# Side-chain edits at a nanobody interface with a Roseobacteraceae HPt domain

## The target surface

The nanobody covers a mostly helical face of an HPt domain-containing protein from Roseobacteraceae. A tryptophan sits there among leucine, alanine and valine side chains, bordered by acidic and polar residues and adjoining loops.

Target sequence: MIHETQGLPGVDRIQTRFLDMLKDRQATIANLALGAWEGDTVEDINESLTQARGILHQIAATAGSISFDDLGATARACGLKIDDHLKGPDADLALCPGELVLYMDHFVQSCGALIEQHPQLVRV

Starting nanobody: QVQLQESGGGLVQAGGSLRLSCAASGTGFTVNVMGWYRQAPGKEREFVATINTGGRTKYADSVKGRFTISRDNAKNTVYLQMNSLKPEDTAVYYCAVFVDLRGAPLPLRFYWGQGTQVTVSS

The two are predicted to dock like this:
């Protein structure tokens, strides 16, 4: 496999800024998933999920325009699952569905994979 | 790497008991929250119980008073004591853990086990 590294960025500065922000957003979403899973009250669980939904919607709105279409689709799917839970009958329960935690974890892993695919863009 | 090994499932009569175990093994991690989820045929995976590092527990209403989650931090092992089992408890039970991976770019990660079958007969 031929690996292209430098001499030509190959990527817009907007992609670099997106990936830099994605590192923080990825970590924030992972912590919000843990908070929802551990949460003791409906209010704490749903606040964690709502914050994660907000981040996911921002990512879904922008990733496709900078050629990160797969990540954008994954963010959209995860955000819709959160919306379904919050609008559904289980939103009054002090528990987070396991499937929802899996969707959030899958998105976090997709962020990591994307960052690894573009090492020339990600600042240390 | 983190690997999860569940055990303790099987066939039991209604009213019986089973004890599930799940050990997290490998190097380069610290276990955070541990828990159990289950999935019955044709249904979504549902929360059963969690336990944090300090021993605080949380249970689904459907299992409160019948199931007890516990952990052994020295062995990175979580247990689920299931008493007064009912046919509706029949499911594949999955161990789940959040771990902190030392040295990884994303230090907090979620792992699932392969599942262990619990079948409760009438």
């Amino acid at each position: 496999m031929i690996h292209e590294t430098q001499g030509l960025p190959g990527v817009d500065r907007i992609q670099t800024r997106f990936l830099d922000m994605l590192k923080d957003r990825q970590a924030t979403i992972a912590n919000l998933a843990l908070g929802a899973w551990e949460g003791d009250t409906v209010e704490d669980i749903n606040e964690s999920l709502t914050q994660a939904r907000g981040i996911l919607h921002q990512i879904a709105a922008t990733a496709g325009s900078i050629s990160f279409d797969d990540l954008g689709a994954t963010a959209r799917a995860c955000g819709l699952k959160i919306d379904d839970h919050l609008k559904g009958p289980d939103a009054d329960l002090a528990l987070c569905p396991g499937e929802l935690v899996l969707y959030m974890d899958h998105f976090v892993q997709s962020c990591g994979a994307l960052i690894e695919q573009h090492p020339q863009l990600v600042r240390v | 790497q983190v690997q999860l090994q569940e055990s303790g499932g099987g066939l039991v009569q209604a009213g019986g008991s089973l004890r599930l175990s799940c050990a997290a093994s490998g190097t380069g991690f610290t276990v955070n929250v541990m828990g159990w989820y289950r999935q019955a045929p044709g249904k979504e995976r549902e929360f059963v119980a969690t336990i944090n590092t300090g021993g605080r527990t949380k249970y689904a209403d459907s299992v409160k008073g019948r199931f007890t989650i516990s952990r052994d931090n020295a062995k990175n092992t979580v247990y689920l004591q299931m008493n007064s089992l009912k046919p509706e408890d029949t499911a594949v039970y999955y161990c789940a853990v959040f771990v902190d991976l030392r040295g990884a770019p994303l230090p907090l990660r979620f792992y699932w086990g392969q599942g262990t079958q619990v079948t409760v007969s009438s």

Numbering is sequential along each chain and follows no antibody scheme. Initially, binder Val33, Tyr37, Thr50, Ala96, Phe98 and Phe110 surround target Trp37. Each candidate is made from, and compared with, the baseline, meaning the best design so far. All structures and outcomes here are computed predictions, with no experimental test behind them.

## CDR3 against the helical face

The first candidate carries Phe110Asp. This CDR3 phenylalanine rests against target Trp37, Val101 and Asp105, and its backbone hydrogen-bonds to that aspartate. The edit is predicted to weaken binding and is dropped. The complex cannot be modelled reliably, plausibly because a carboxylate removes nonpolar packing and brings negative charge near target Asp105.

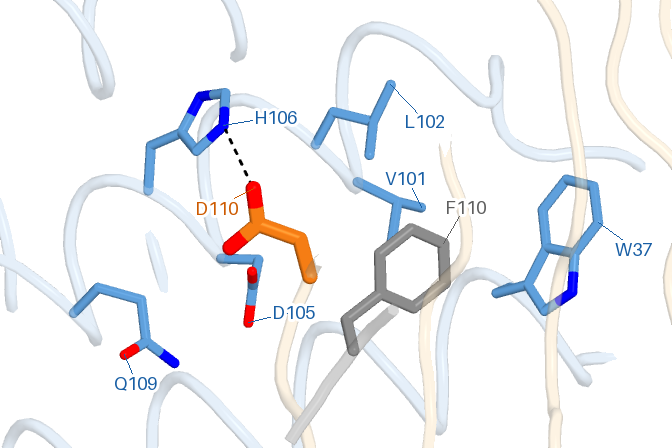
Binder Phe110Asp near target Trp37, Val101 and Asp105, with the old side chain gray, the new one orange and target residues blue. Here and below, any dashes link polar atoms that lie close in one sampled model; the text goes by what most predictions agree on, which may be fewer bonds.

Leu106Tyr+Phe110Ser replaces the same phenylalanine and a CDR3 leucine that contacts target Gln26 and Val108. This candidate is a poorer predicted binder, so the starting design stays. Its placement is uncertain. Serine may be too small to replace the ring, although the tyrosine could also contribute.

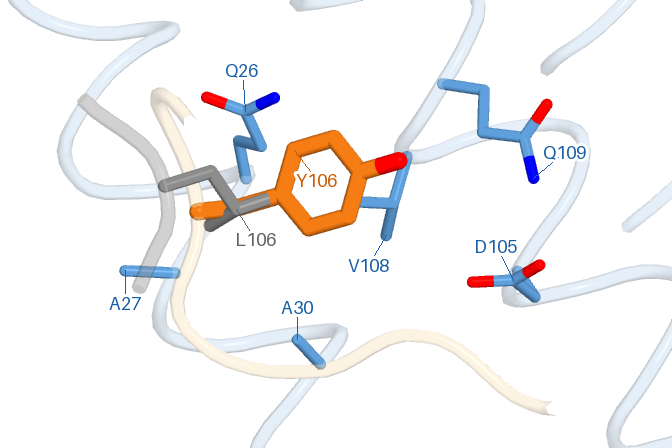
Binder Leu106Tyr near target Gln26, Ala30 and Val108.

## CDR1 and its neighbouring loops

Asn32Leu changes a CDR1 residue that only grazes target Leu34 and Glu38. The candidate is expected to be a much stronger binder and becomes the baseline. The new leucine merely brushes target Leu34, but binder Tyr37, in the framework, gains a hydrogen bond to the backbone of target Cys96. The benefit may therefore be indirect, arising from how the nanobody sits.

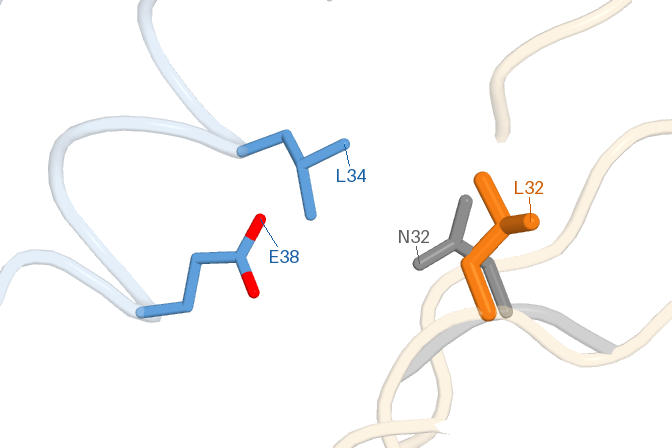
Binder Asn32Leu beside target Leu34 and Glu38.

Tyr59Phe+Leu108Arg alters a CDR2 tyrosine with no persistent target contact and a CDR3 leucine lying against target Ala30 and Asn31. Predicted affinity is essentially unchanged, and the baseline stands. Binder Phe59 remains out of contact, while Arg108 hydrogen-bonds to target Asn31, perhaps compensating for the lost packing.

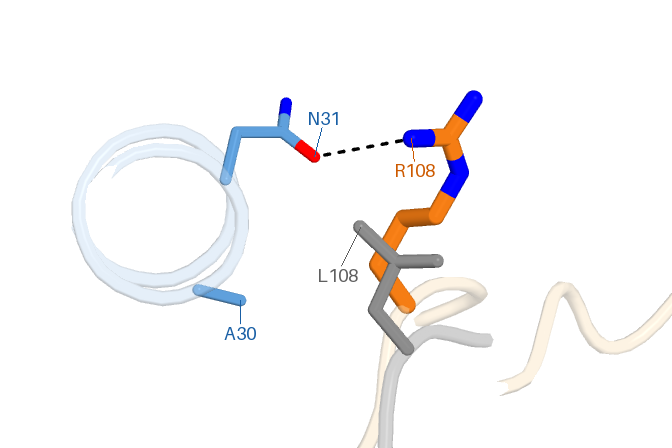
Binder Leu108Arg beside target Ala30 and Asn31.

Val33Tyr replaces a CDR1 valine nestled against target Leu34, Trp37 and Glu38. The edit is expected to reduce affinity sharply and is discarded. No dependable arrangement of the complex emerges. A space that suits a compact valine probably cannot hold a phenol ring.

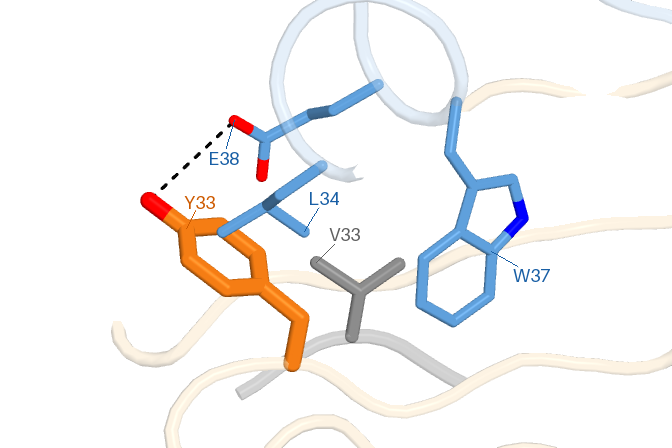
Binder Val33Tyr among target Leu34, Trp37 and Glu38.

In Asn52His+Leu106Tyr+Phe110Gln, the original CDR2 asparagine skims target Glu38, the leucine meets target Gln26 and Gly112, and the phenylalanine covers target Ala33, Trp37, Val101 and Asp105. The result is a far poorer predicted binder and is not kept. Its binding geometry is unresolved. Loss of the aromatic ring is one plausible cause among the three changes.

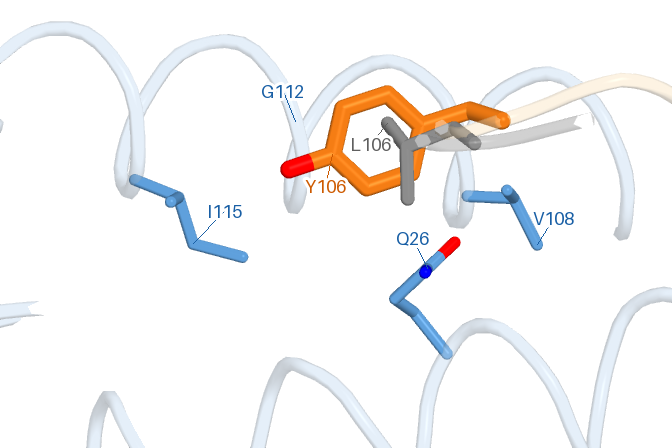
Binder Leu106Tyr near target Gln26, Val108 and Gly112.

The next candidate is Leu32Ile+Leu108Trp+Arg109Lys. Binder Leu32 brushes target Leu34, binder Leu108 contacts target Ala30 and Asn31, and binder Arg109 lies against target Gln109 and hydrogen-bonds to it. Together the edits are predicted to weaken binding greatly, and none is retained. The tryptophan contacts target Ala30, Ala33 and Leu34 and hydrogen-bonds to that Ala30 backbone. However, the isoleucine only grazes target Leu34 and Glu38, the lysine scarcely reaches target Gln109, and binder Tyr37 loses its bond to target Cys96. The losses may outweigh the new packing.

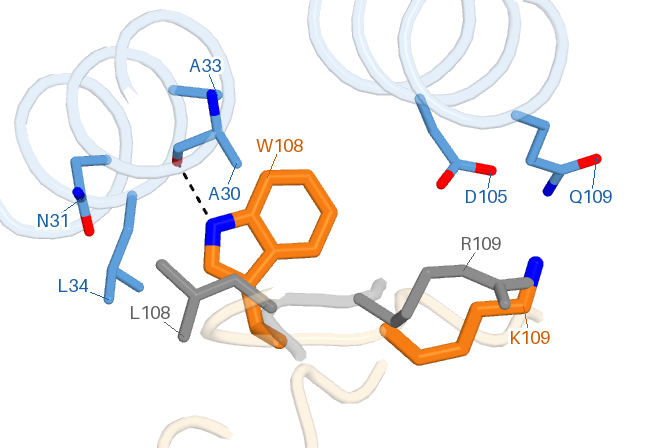
Binder Leu108Trp+Arg109Lys near target Ala30, Ala33, Leu34 and Gln109.

Phe98Leu+Leu108Tyr changes a CDR3 ring that spans target Ala33, Leu34 and Trp37, along with the leucine beside target Ala30 and Asn31. This candidate is expected to be a much weaker binder and is set aside. Binder Leu98 keeps target Leu34 and Trp37 but loses Ala33, the new tyrosine shifts onto target Leu34, and binder Leu106 picks up target Ala27. The redistributed bulk seems to fit this helix less well.

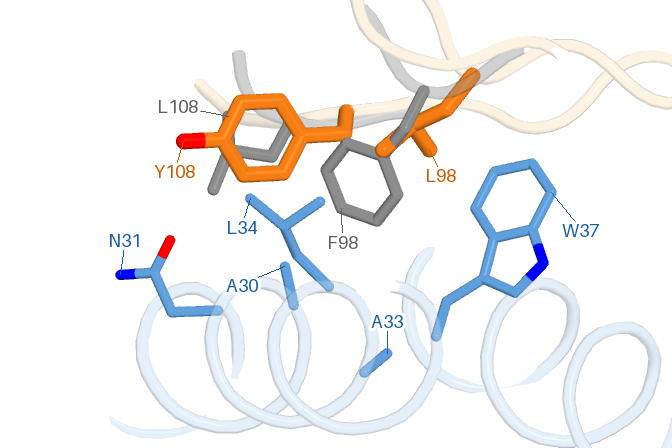
Binder Phe98Leu+Leu108Tyr near target Ala33, Leu34 and Trp37.

## The rim and the surroundings of target Trp37

Gly54Asp+Ala104Ser alters CDR2 and CDR3 residues that make no lasting contact with the target. The pair is expected to enhance affinity and joins Asn32Leu in the baseline. Neither new residue engages the target steadily, so direct contacts do not explain the gain.

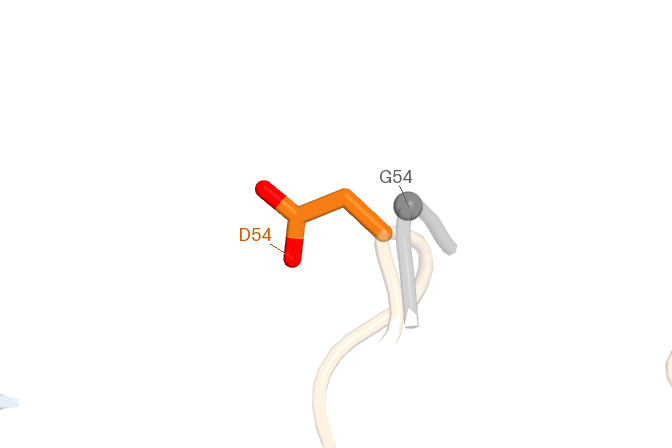
Binder Gly54Asp, with no target residue close enough to draw.

Gly35Met+Arg109Met replaces a CDR1 glycine in marginal contact with target Trp37 and an arginine that now forms a salt bridge with target Asp105 besides engaging target Gln109. A much poorer predicted binder results, and the baseline holds. The nanobody has no reliable placement. Methionine cannot preserve the salt bridge, and a side chain at binder position 35 may crowd the target tryptophan.

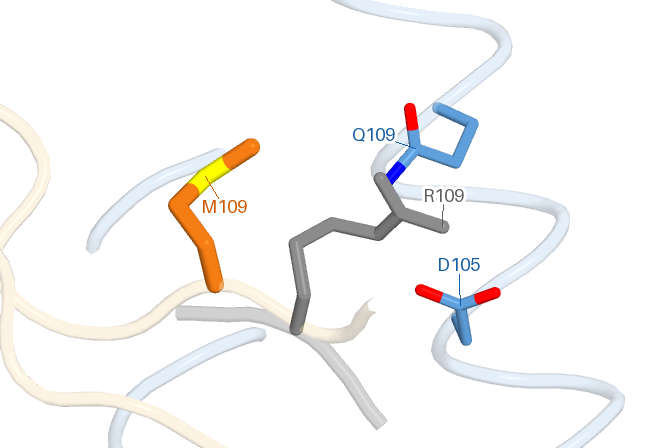
Binder Arg109Met beside target Asp105 and Gln109.

Gly35Ile+Lys58Leu+Ala96Thr changes the same glycine, a CDR2 lysine hydrogen-bonded to the backbone of target Trp37 and Gly39, and a CDR3 alanine against that tryptophan. The combination is predicted to weaken binding severely and is dropped. The modelled complex is too uncertain to assign contacts. Branched side chains could obstruct target Trp37, and leucine lacks the amino group that donates the lysine's hydrogen bonds.

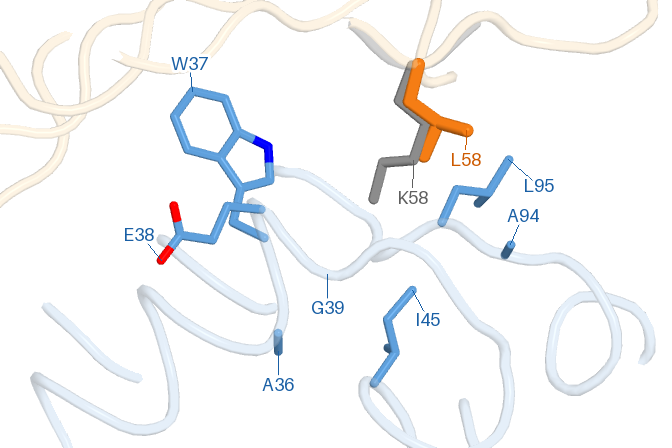
Binder Lys58Leu, laid onto the earlier design's pose, near target Trp37, Gly39 and Leu95.

Asn52Glu+Leu106Tyr replaces the asparagine that skims target Glu38 and the leucine resting on target Gln26, Val108 and Gly112. These edits are expected to reduce affinity greatly and are not carried forward. No well-defined complex is obtained. Repulsion from target Glu38 and a poor fit of the larger tyrosine are both possible.

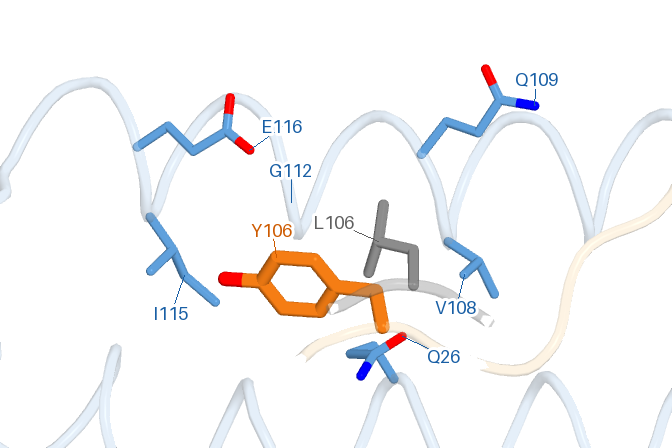
Binder Leu106Tyr near target Gln26, Val108, Gly112 and Ile115.

## The aromatic positions of CDR3

Phe98Tyr+Phe110Tyr adds a hydroxyl to each of two rings. The first contacts target Ala33, Leu34, Trp37 and Val101, and the second target Trp37, Val101, Leu102 and Asp105. The candidate is expected to be a far weaker binder and is discarded. Its position on the target is uncertain, which suggests that at least one site lacks room or a polar partner for the hydroxyl.

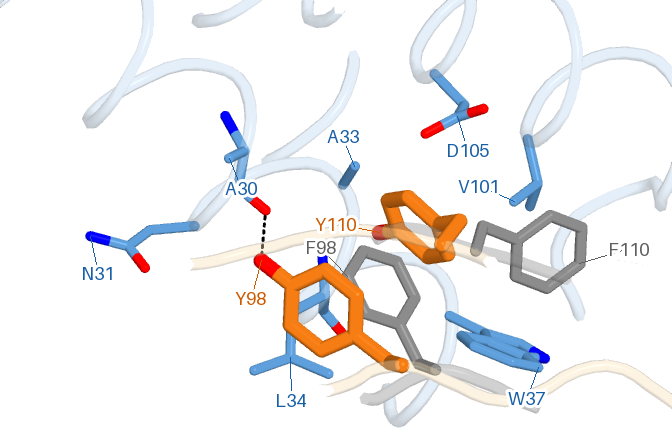
Binder Phe98Tyr+Phe110Tyr near target Ala33, Trp37, Val101 and Asp105.

Leu106Ile+Phe110Asn changes the leucine against target Gln26, Val108 and Gly112 and the ring against target Trp37, Val101, Leu102 and Asp105. Predicted binding stays about level, leaving the baseline in place. The nanobody adopts a different pose, however, with the isoleucine against target Trp37 and the asparagine just reaching target Leu95. The tie thus says little about whether asparagine could replace phenylalanine in the original arrangement.

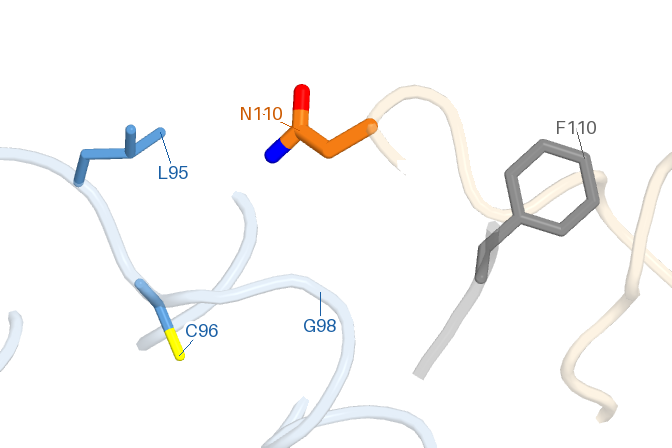
Binder Phe110Asn near target Leu95, Cys96 and Gly98, with the old binder laid onto the new pose.

Phe110Pro alters only that phenylalanine, which supplements its ring contacts with a backbone hydrogen bond to target Asp105. The edit is predicted to weaken binding markedly and is not kept. No trustworthy geometry is found. Proline lacks both the aromatic ring and a backbone amide hydrogen, and it may also distort CDR3.

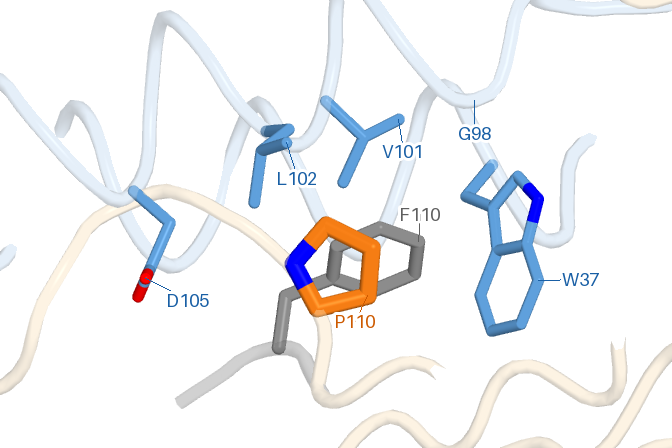
Binder Phe110Pro, laid onto the earlier design's pose, near target Trp37, Val101 and Asp105.

## The CDR1 flank and outer loop positions

Leu32Phe+Met34Ala+Leu108Phe changes CDR1 residues that lightly touch target Leu34 and Trp37, respectively, and the leucine against target Ala30 and Asn31. This is a much poorer predicted binder, and the baseline remains. Binder Phe32 has no stable target contact, and the other new residues only graze their predecessors' partners. Binder Glu44 gains a salt bridge with target Lys81, while binder Arg45 and Phe98 gain contacts with target Leu102 and Ala30, respectively. Yet binder Tyr37 loses its packing against target Pro97 and its hydrogen bonds to the backbone of target Cys96 and Gly98, which may matter more.

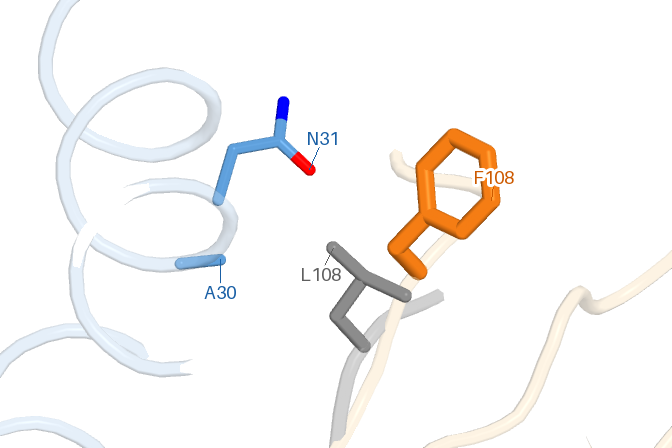
Binder Leu108Phe beside target Ala30 and Asn31.

Val31Ile+Thr53Ser+Asp100Glu makes one edit in each CDR, all at positions without sustained target contact. The candidate is a better predicted binder and becomes the baseline. The new residues also lack such contact, leaving the gain unexplained and no single edit identifiable as its source.

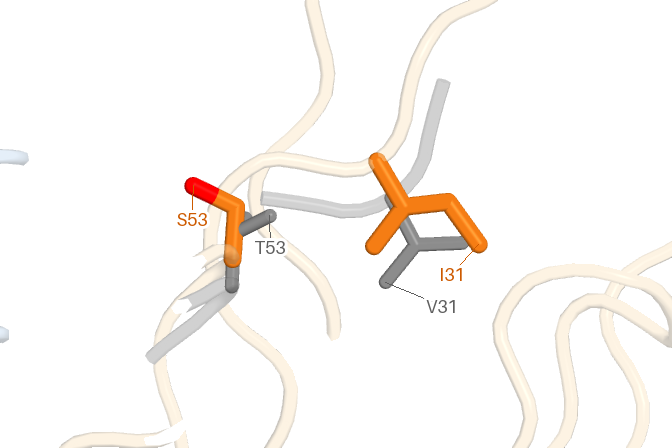
Binder Val31Ile+Thr53Ser, with no target residue close enough to draw.

## The interface as a whole

The best design carries Val31Ile+Asn32Leu+Thr53Ser+Gly54Asp+Asp100Glu+Ala104Ser. It is expected to be a much stronger binder than the starting nanobody, and its interface is modelled with confidence.

Final nanobody: QVQLQESGGGLVQAGGSLRLSCAASGTGFTILVMGWYRQAPGKEREFVATINSDGRTKYADSVKGRFTISRDNAKNTVYLQMNSLKPEDTAVYYCAVFVELRGSPLPLRFYWGQGTQVTVSS

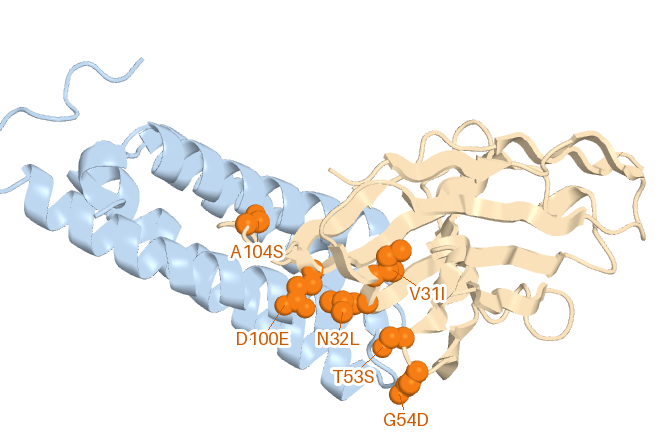
The final complex, with the target pale blue, the binder pale orange and side chains that differ from the start as orange spheres.

The predictions favor a binder that encloses target Trp37 with phenylalanines at positions 98 and 110, small residues at 33, 35, 50 and 96, and a tyrosine at 37 that also hydrogen-bonds to the backbone of target Cys96 and Gly98. Binder Leu106 and Leu108 extend the nonpolar packing along the helices, although arginine appears tolerated at 108, and binder Phe47 covers target Leu95. At the edge, binder Arg56 and Arg109 pair with target Asp40 and Asp105, respectively, while binder Lys58 hydrogen-bonds to the target backbone.

Predicted gains come from outside this core, through leucine at binder position 32 and grouped edits at loop positions without steady target contact. Single edits argue against tyrosine at binder position 33 and aspartate or proline at 110. Combined edits argue, less decisively, against bulk at 35, aromatic residues at 106 or 108, hydroxyls on the core phenylalanines, and replacing binder Lys58 or Arg109.